# Mutating a minibinder against a Clostridium peptidoglycan-binding domain-containing protein

This site asks a binder to cover exposed isoleucines and prolines while also accommodating the polar groups around them: loop backbone, threonines, asparagines and charged side chains. Burying nonpolar surface is generally favorable, but a polar group that loses its water needs a new partner.

The target is a peptidoglycan-binding domain-containing protein from Clostridium, possibly just one domain of it, and the binder is a helical minibinder of 93 residues. All structures and outcomes here are computed predictions, untested by experiment.

Target sequence: MSVEIQKLKDEKIKDIQDYLNCKYSKERGFLISCDGLYNKELAIALIYALHRLEGFPVSICNDFDGRLLEGVKNNLPILIPGEKNDFVILLQHYLYCIGYKDIKFTGIYDNSTKNAVSNFALSNKLGNTTIVIPKVWESLVENLLYLN

Starting binder: MKKRKKERNRDERFELIERRREEGKLSPDMALALFYANDNPDKDLEELKKMVEEDIKEHPEIKKYFKKDPKKVFEKIEKADDELEEELEKELQ

Structure prediction before any mutation:
């Protein structure tokens, strides 16, 4: 059976898209679709955001293939419980896109965020970790890139 | 470290570590070590040290989160863990 898939629009995906456009609107040529649909453009934008928060220059952030993924491997931040910052918002965006649909975009590493990280880590054979260490970030980025 | 007790109260211990760090009662590097321990209730101290050393080998950026040598942090972790467990038991009465 051929399934013609029209992905359902997701209001929270649209909120993520709006957030990224708003945050990076003054950077050279940054504008992504804001239609509530997850796609490769959004995946790239989420990885762009990670690099920008880490302080990488725009030129690295616009190089998606090997350089972008390679940059991620070398400068991944640790996030731990109680942190309140833009990295935590981005983590929550990542987890929502990957399928943890109960997560809220609070910017606070709370119990909901901890539980999503733990479930993600278990599902990806990273152990039952409740903190975001570099190997968790690598798996998050890989999951974003290969979602469809 | 008491593996069975740690497995039972994992979420409560997570919240307590977080709170003590925010209150300045745990150094950031000790809090990180305790999170590692809470995430690995079946590992003894030597296994935890090895795991952290392997993580640092694969991802050297982790080392910057340990202002002290990680080995020195883990030398003190059993006392910190005992204190954490005592406080947790009082809160769960």
């Amino acid at each position: 059976m051929s399934v013609e898939i029209q992905k359902l629009k997701d209001e929270k995906i649209k909120d993520i898209q709006d957030y990224l456009n708003c945050k990076y609107s003054k950077e050279r040529g940054f504008l992504i679709s804001c239609d509530g649909l997850y796609n490769k453009e959004l995946a790239i934008a989420l990885i762009y955001a990670l690099h920008r928060l880490e302080g990488f220059p725009v030129s690295i952030c616009n190089d998606f293939d090997g350089r972008l993924l390679e940059g991620v491997k070398n400068n991944l931040p640790i996030l731990i419980p109680g942190e309140k910052n833009d990295f935590v918002i981005l983590l929550q965006h990542y987890l929502y896109c990957i399928g943890y649909k109960d997560i809220k975009f609070t910017g606070i590493y709370d119990n909901s965020t901890k539980n999503a990280v733990s479930n993600f880590a278990l599902s990806n054979k990273l152990g039952n970790t409740t903190i975001v260490i570099p190997k968790v970030w690598e798996s998050l980025v890989e999951n974003l890139l290969y979602l469809n | 470290m008491k593996k069975r007790k740690k497995e039972r109260n994992r979420d409560e211990r997570f919240e307590l570590i977080e709170r003590r760090r925010e209150e300045g009662k745990l150094s950031p590097d000790m809090a990180l070590a305790l999170f590692y321990a809470n995430d690995n209730p079946d590992k003894d101290l030597e296994e935890l040290k090895k795991m952290v050393e392997e993580d640092i080998k694969e991802h050297p950026e982790i080392k910057k989160y340990f202002k002290k040598d990680p080995k020195k942090v883990f030398e003190k972790i059993e006392k910190a863990d005992d204190e954490l467990e005592e406080e947790l038991e009082k809160e769960l009465q």

Each variant is compared with the parent sequence, meaning the best design up to that point.

## Phe14Gln/Asp39Thr

Phe14Gln/Asp39Thr is predicted to be very harmful, and the parent sequence stays. In the parent, Phe14 on binder helix 1 lies against target Pro81, Lys114 and Thr130, while Asp39 on helix 2 hydrogen-bonds to target Thr129 and Thr130.

The variant cannot be placed reliably on the target. It swaps an aromatic face for an amide and a carboxylate for a branched alcohol, and either change could be responsible.

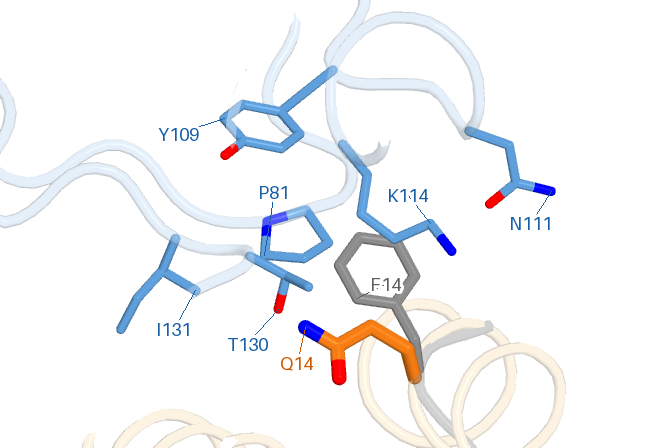
Phe14Gln laid onto the parent's pose, with the old side chain gray, the new one orange, and target residues including Pro81, Lys114 and Thr130 blue. Each close-up shows one of several predicted models, with close polar atoms joined by dashes; the text follows the consensus of the predictions, so the two can differ.

## Phe35Leu

Phe35Leu is predicted to be harmless but no improvement, so it is not kept. On binder helix 2, leucine reaches the same target residues as the ring does: Ile80, Pro81 and Ile131. Binder Arg21 also gains a salt bridge to target Glu83. This patch apparently accepts a sizable hydrophobic side chain whether or not it is aromatic.

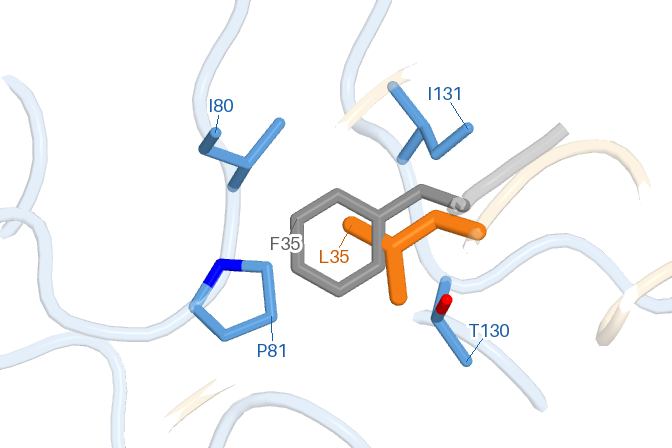
Phe35Leu beside target Ile80, Pro81, Thr130 and Ile131.

## Asp39Glu

Asp39Glu comes out as very harmful in the prediction and is discarded. The binder's aspartate hydrogen-bonds to the side chains of target Thr129 and Thr130 and to the Thr130 backbone, whereas glutamate yields no trustworthy complex. The charge is unchanged, so the likely problem is geometry: an extra methylene may carry the carboxylate past its partners.

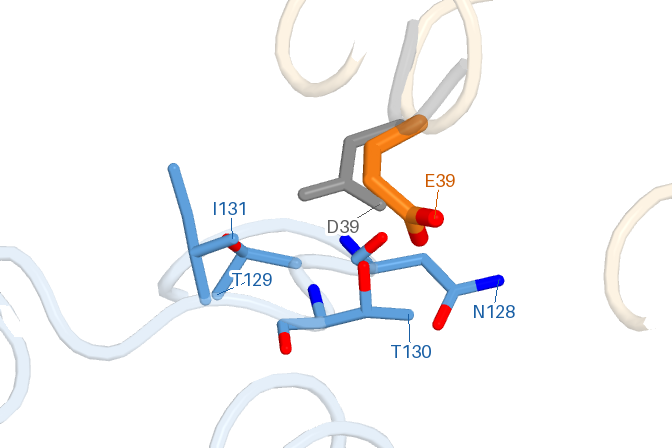
Asp39Glu laid onto the parent's pose, with target Asn128, Thr129, Thr130 and Ile131.

## Glu61Gln

Glu61Gln is predicted to be very helpful and becomes the new parent sequence. Glu61, on binder helix 4, hydrogen-bonds to the backbone of target Leu76 and rests against Pro134. Glutamine keeps those interactions, adds a hydrogen bond to the backbone of target Lys73 and touches Asn74. Binder His59 also meets target Lys135.

A neutral amide costs less to pull out of water than a carboxylate, and it can donate a hydrogen bond to a backbone carbonyl that would repel the acid. Relief from a poorly placed charge is a plausible reason for the gain.

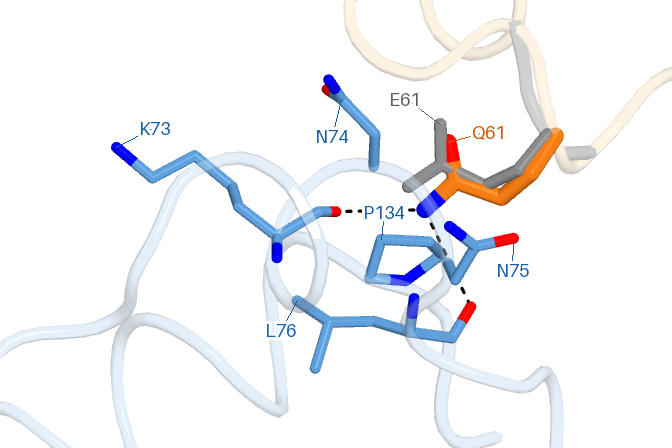
Glu61Gln among target Lys73, Asn74, Asn75, Leu76 and Pro134.

## Arg21Phe

The predicted effect of Arg21Phe is neutral, so arginine stays. From binder helix 1, Arg21 leans on target Ile80 and hydrogen-bonds to the Pro81 backbone. Phenylalanine cannot make that bond, but it spreads over target Ile80, Gly82 and Glu83. The added packing may roughly repay the lost polar interaction.

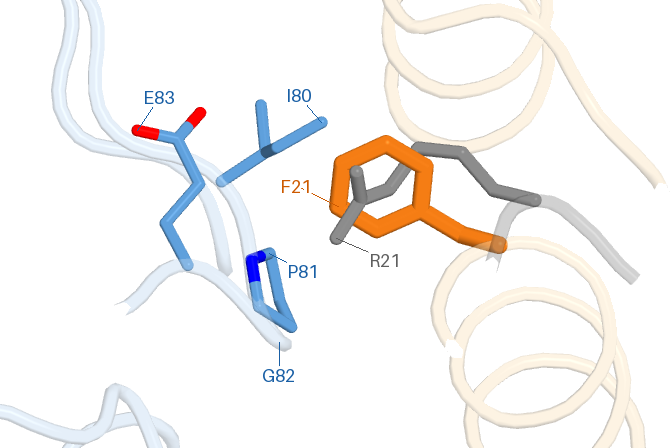
Arg21Phe next to target Ile80, Pro81, Gly82 and Glu83.

## Gln61Glu/Glu75Gln

The Gln61Glu/Glu75Gln pair is predicted to be very harmful, and neither mutation is kept. With glutamate back, the hydrogen bond to target Lys73 disappears, as does the contact between binder His59 and target Lys135. Binder position 75, on helix 5, has no persistent target contact in either form.

The reversal at 61 is the probable cause. Since the binder's net charge is unchanged, the location of the charge seems to be what matters.

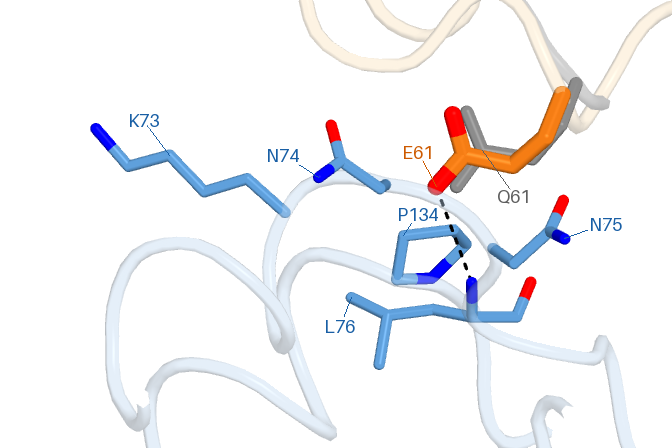
Gln61Glu with target Lys73, Asn74, Leu76 and Pro134.

## Phe14Tyr

Adding a hydroxyl through Phe14Tyr is predicted to be harmful, and the parent keeps phenylalanine. Tyrosine hydrogen-bonds to target Thr130 but gives up the packing against Pro81 and Lys114, and binder Asp39 loses its packing against target Thr130. Satisfying the hydroxyl may pull the ring out of its seat, costing more than the new hydrogen bond returns.

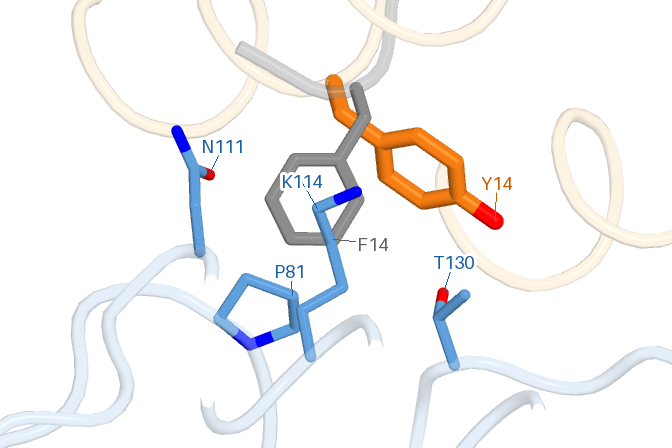
Phe14Tyr among target Pro81, Asn111, Lys114 and Thr130.

## Arg21Ala/Phe35Gln

The prediction for Arg21Ala/Phe35Gln is very harmful, leaving the parent sequence in place. No dependable binding arrangement emerges. Alanine removes most of the side chain that reaches target Ile80 and Pro81, while glutamine offers a polar amide to the nonpolar patch of Ile80, Pro81 and Ile131.

Binder positions 21 and 35 each tolerate a large hydrophobic replacement, so lost coverage of this patch is a reasonable suspect. The two contributions cannot be separated.

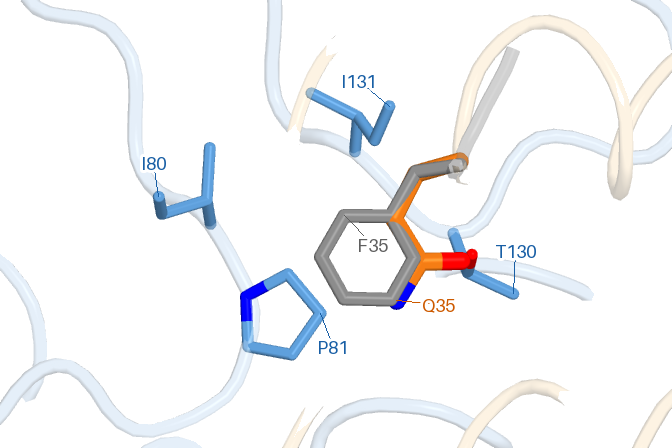
Phe35Gln with target Ile80, Pro81, Thr130 and Ile131.

## Glu22Met/Tyr65Ser

Combining Glu22Met/Tyr65Ser is predicted to be very harmful, and the variant is dropped. Binder position 22, on helix 1, only grazes target Gly82 with either side chain. Tyr65, on helix 4, lies against target Ile78 and hydrogen-bonds to its backbone, whereas serine keeps a contact but loses the bond.

Hydrogen bonds from binder His59 to target Glu138 and from binder Gln61 to the target Leu76 backbone also vanish. Shrinking residue 65 may loosen this whole side of the interface, although a role for Met22 is not excluded.

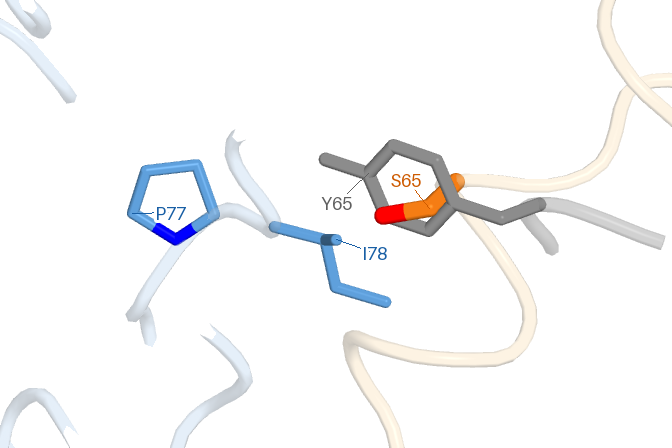
Tyr65Ser beside target Pro77 and Ile78.

## Leu32Ile

Leu32Ile is predicted to be helpful and joins the parent sequence. Both isomers, on binder helix 2, sit against target Ile78. Elsewhere, binder Tyr65 picks up target Pro77, and binder Arg10 loses its hydrogen bond to the target Asn128 backbone.

These contacts do not clearly explain the gain. Moving the branch closer to the helix backbone may simply give a better fit to the target's isoleucine.

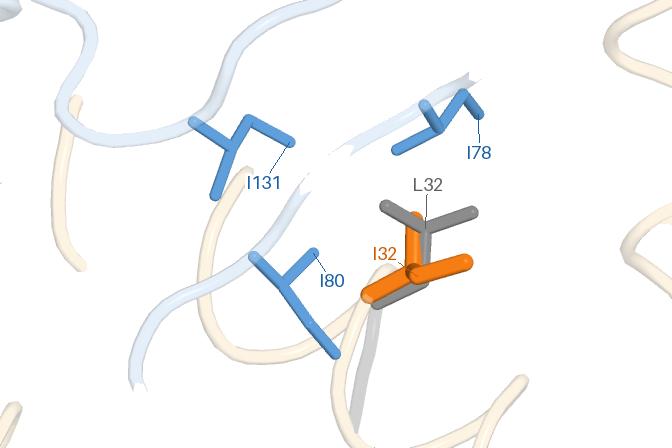
Leu32Ile facing target Ile78, Ile80 and Ile131.

## Arg8Glu/Pro28Arg

With Arg8Glu/Pro28Arg the predicted effect is harmful, so both are left behind. Binder position 8, on helix 1, makes no lasting target contact before or after. Neither does Pro28 on helix 2, but arginine there forms a salt bridge with target Glu83 and a hydrogen bond to the Ile78 backbone.

Other contacts shift. Binder Tyr36 reaches target Ile133 and binder Tyr65 reaches target Glu54 and Leu76, while binder Gln61 lets go of target Leu76 and Pro134, and binder His59 leaves target Lys135. The losses may outweigh the gains, but this variant alone cannot show which mutation causes them.

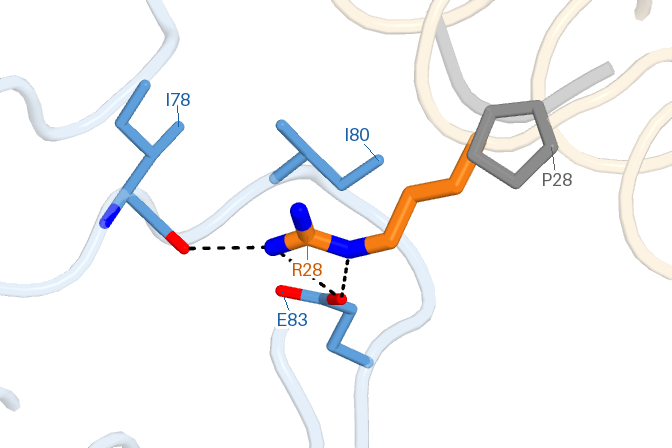
Pro28Arg with target Ile78, Ile80 and Glu83.

## Ile32Met

Ile32Met is predicted to be very harmful, and isoleucine remains. The parent's contact with target Ile78 gives way to a complex too uncertain to interpret. Leucine, isoleucine and methionine are all hydrophobic and similar in volume, so shape is the likely issue: the longer, unbranched chain may not fit where the compact ones do.

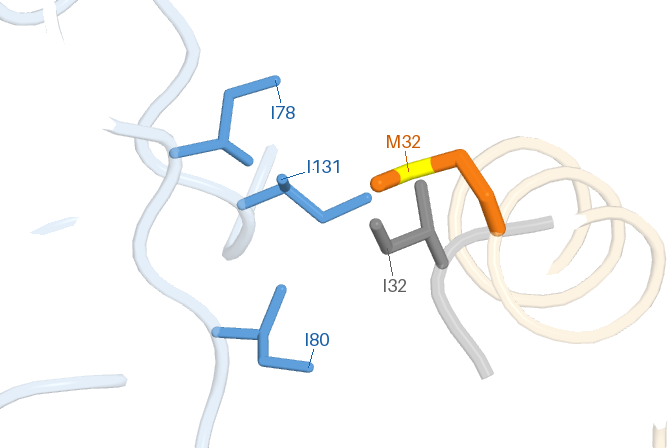
Ile32Met near target Ile78, Ile80 and Ile131.

## Met30Gln/Tyr65His

Met30Gln/Tyr65His is harmful in the prediction and is not carried forward. Binder position 30, on helix 2, has no regular target partner in either form. Histidine at 65 retains tyrosine's packing against target Pro77 and Ile78 and its hydrogen bond to the Ile78 backbone.

The contacts leave the decline unexplained. A smaller, more polar ring might cover the target less well, or Gln30 might disturb the binder's own packing.

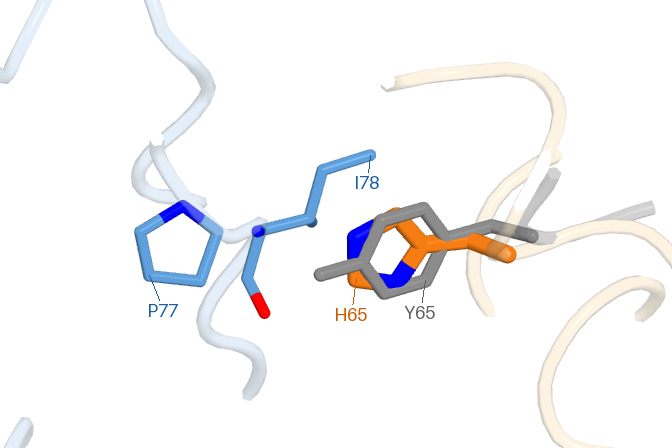
Tyr65His alongside target Pro77 and Ile78.

## Asp11Glu/Glu18Val

The double mutation Asp11Glu/Glu18Val is predicted to be helpful, and both changes enter the parent sequence. Both lie on binder helix 1. Glu11 preserves the salt bridge that aspartate makes with target Lys114. At 18, glutamate touches target Pro81 and Gly82, whereas valine touches only Pro81.

A small hydrocarbon plausibly suits the proline ring better than an acid does, and the longer side chain at 11 may reach the lysine more comfortably. Neither is tested alone, so the credit belongs to the pair.

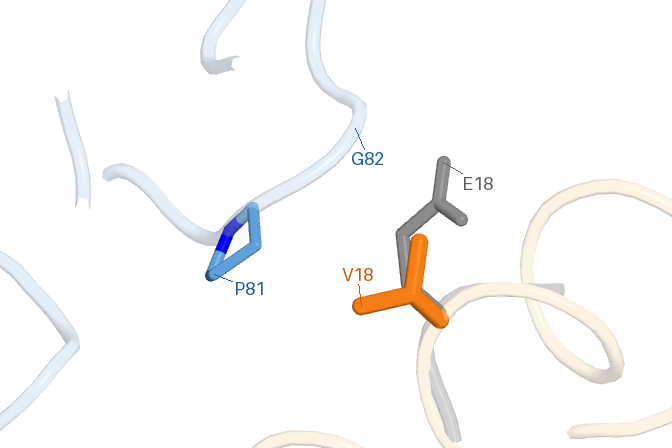
Glu18Val beside target Pro81 and Gly82.

## Phe14Ile/Gln61Ser

Phe14Ile/Gln61Ser is predicted to make little difference, and the parent sequence is unchanged. Isoleucine covers the same target residues as Phe14: Pro81, Lys114 and Thr130. Serine at 61 keeps target Asn75 and the hydrogen bond to the Leu76 backbone, but loses Lys73, Asn74 and Pro134. Binder Arg10 and Asp39 regain hydrogen bonds to target Asn128 and Thr129, respectively.

Opposing effects could be cancelling. Still, the result suggests that position 14 needs nonpolar bulk more than aromaticity, and that neutrality at 61 matters more than the particular bond to target Lys73.

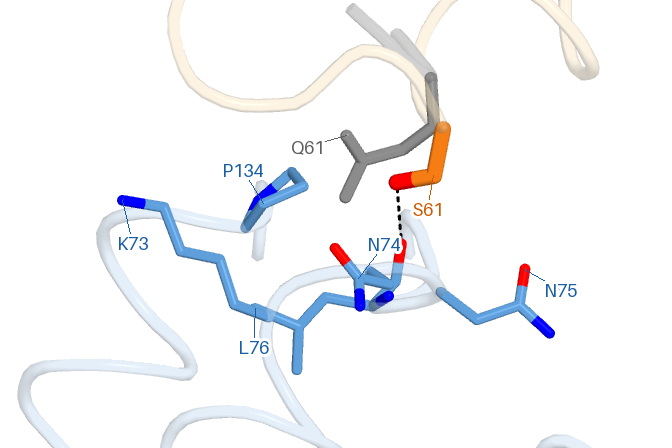
Gln61Ser among target Lys73, Asn74, Asn75, Leu76 and Pro134.

## Arg21Phe in the Val18 background

In this parent, too, Arg21Phe is predicted to be harmless without helping, and it is not adopted. Arginine now only brushes target Ile80. Phenylalanine settles against target Ile80 and Glu83, and binder Glu22 meets target Gly82. Extra contact at this position seems to add little.

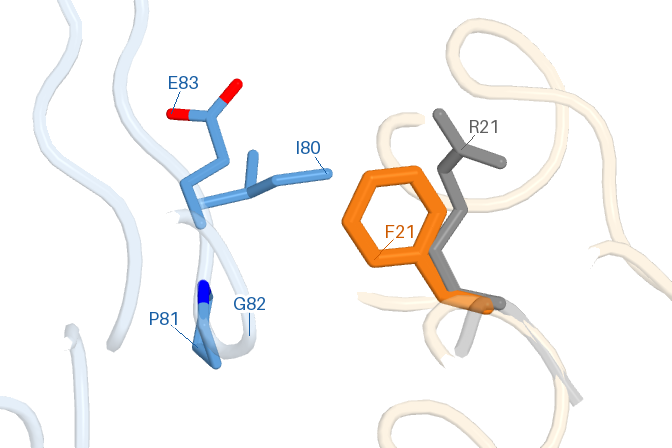
Arg21Phe with target Ile80, Pro81, Gly82 and Glu83.

## Pro28Arg

On its own, Pro28Arg is predicted to be neutral, so proline stays. Where proline has no lasting contact, arginine again bridges to target Glu83 and hydrogen-bonds to the Ile78 backbone. The cost of desolvating and ordering a flexible, charged side chain may offset those bonds.

This points toward Arg8Glu, or the combination, as the trouble in the earlier pair, although the parent has also changed since then.

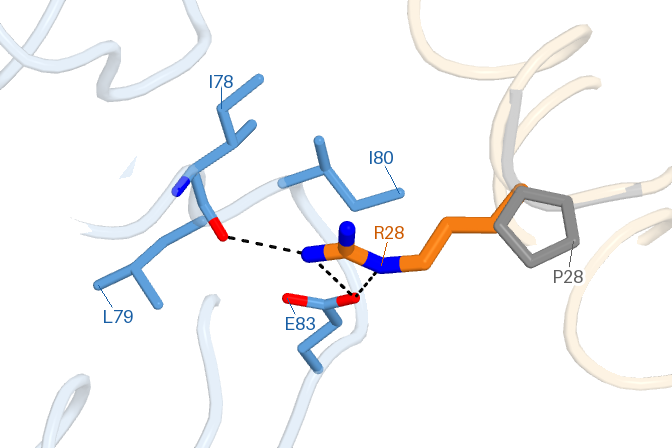
Pro28Arg near target Ile78, Leu79, Ile80 and Glu83.

## Asp11Glu/Glu18Val/Leu32Ile/Glu61Gln

The best design overall carries Asp11Glu/Glu18Val/Leu32Ile/Glu61Gln. It is predicted to be far better than the starting binder, and its interface is modelled with confidence.

Final binder: MKKRKKERNREERFELIVRRREEGKLSPDMAIALFYANDNPDKDLEELKKMVEEDIKEHPQIKKYFKKDPKKVFEKIEKADDELEEELEKELQ

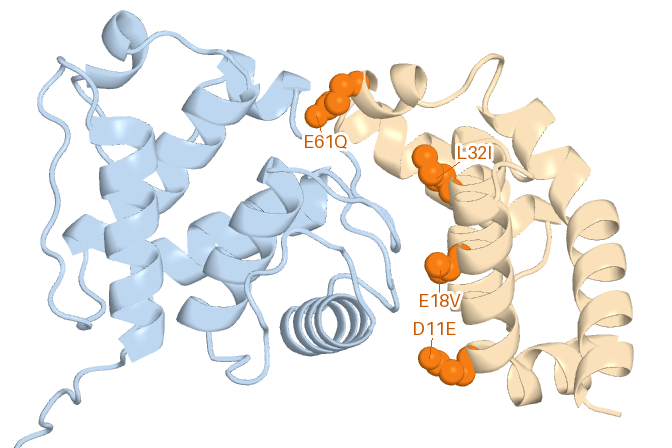
The whole final complex, with the target pale blue, the binder pale orange and the side chains that differ from the start as orange spheres.

## What this target wants from a binder

The predictions favor well-fitted hydrophobic cover over target Ile78, Ile80, Pro81 and Ile131. Binder position 32 is sensitive to shape, with isoleucine ahead of leucine and methionine far behind. Position 35 accepts phenylalanine or leucine, and position 14 accepts phenylalanine or, in a paired change, isoleucine. Val18 against target Pro81 is favored together with Glu11 opposite target Lys114.

Around that center, the predictions favor a short aspartate at binder position 39 for the target's Asn128 to Thr130 loop, and a neutral polar residue such as glutamine at 61 for the backbone near target Leu76. Tyrosine is the safest choice at 65, though its replacements appear only in pairs. Added contacts at binder positions 21 and 28 bring no predicted benefit.

The clearest things to avoid in the binder are glutamate at 39 or 61, methionine at 32 and tyrosine at 14. Paired mutations also cast suspicion on glutamine at 14 or 35 and on smaller side chains at 65.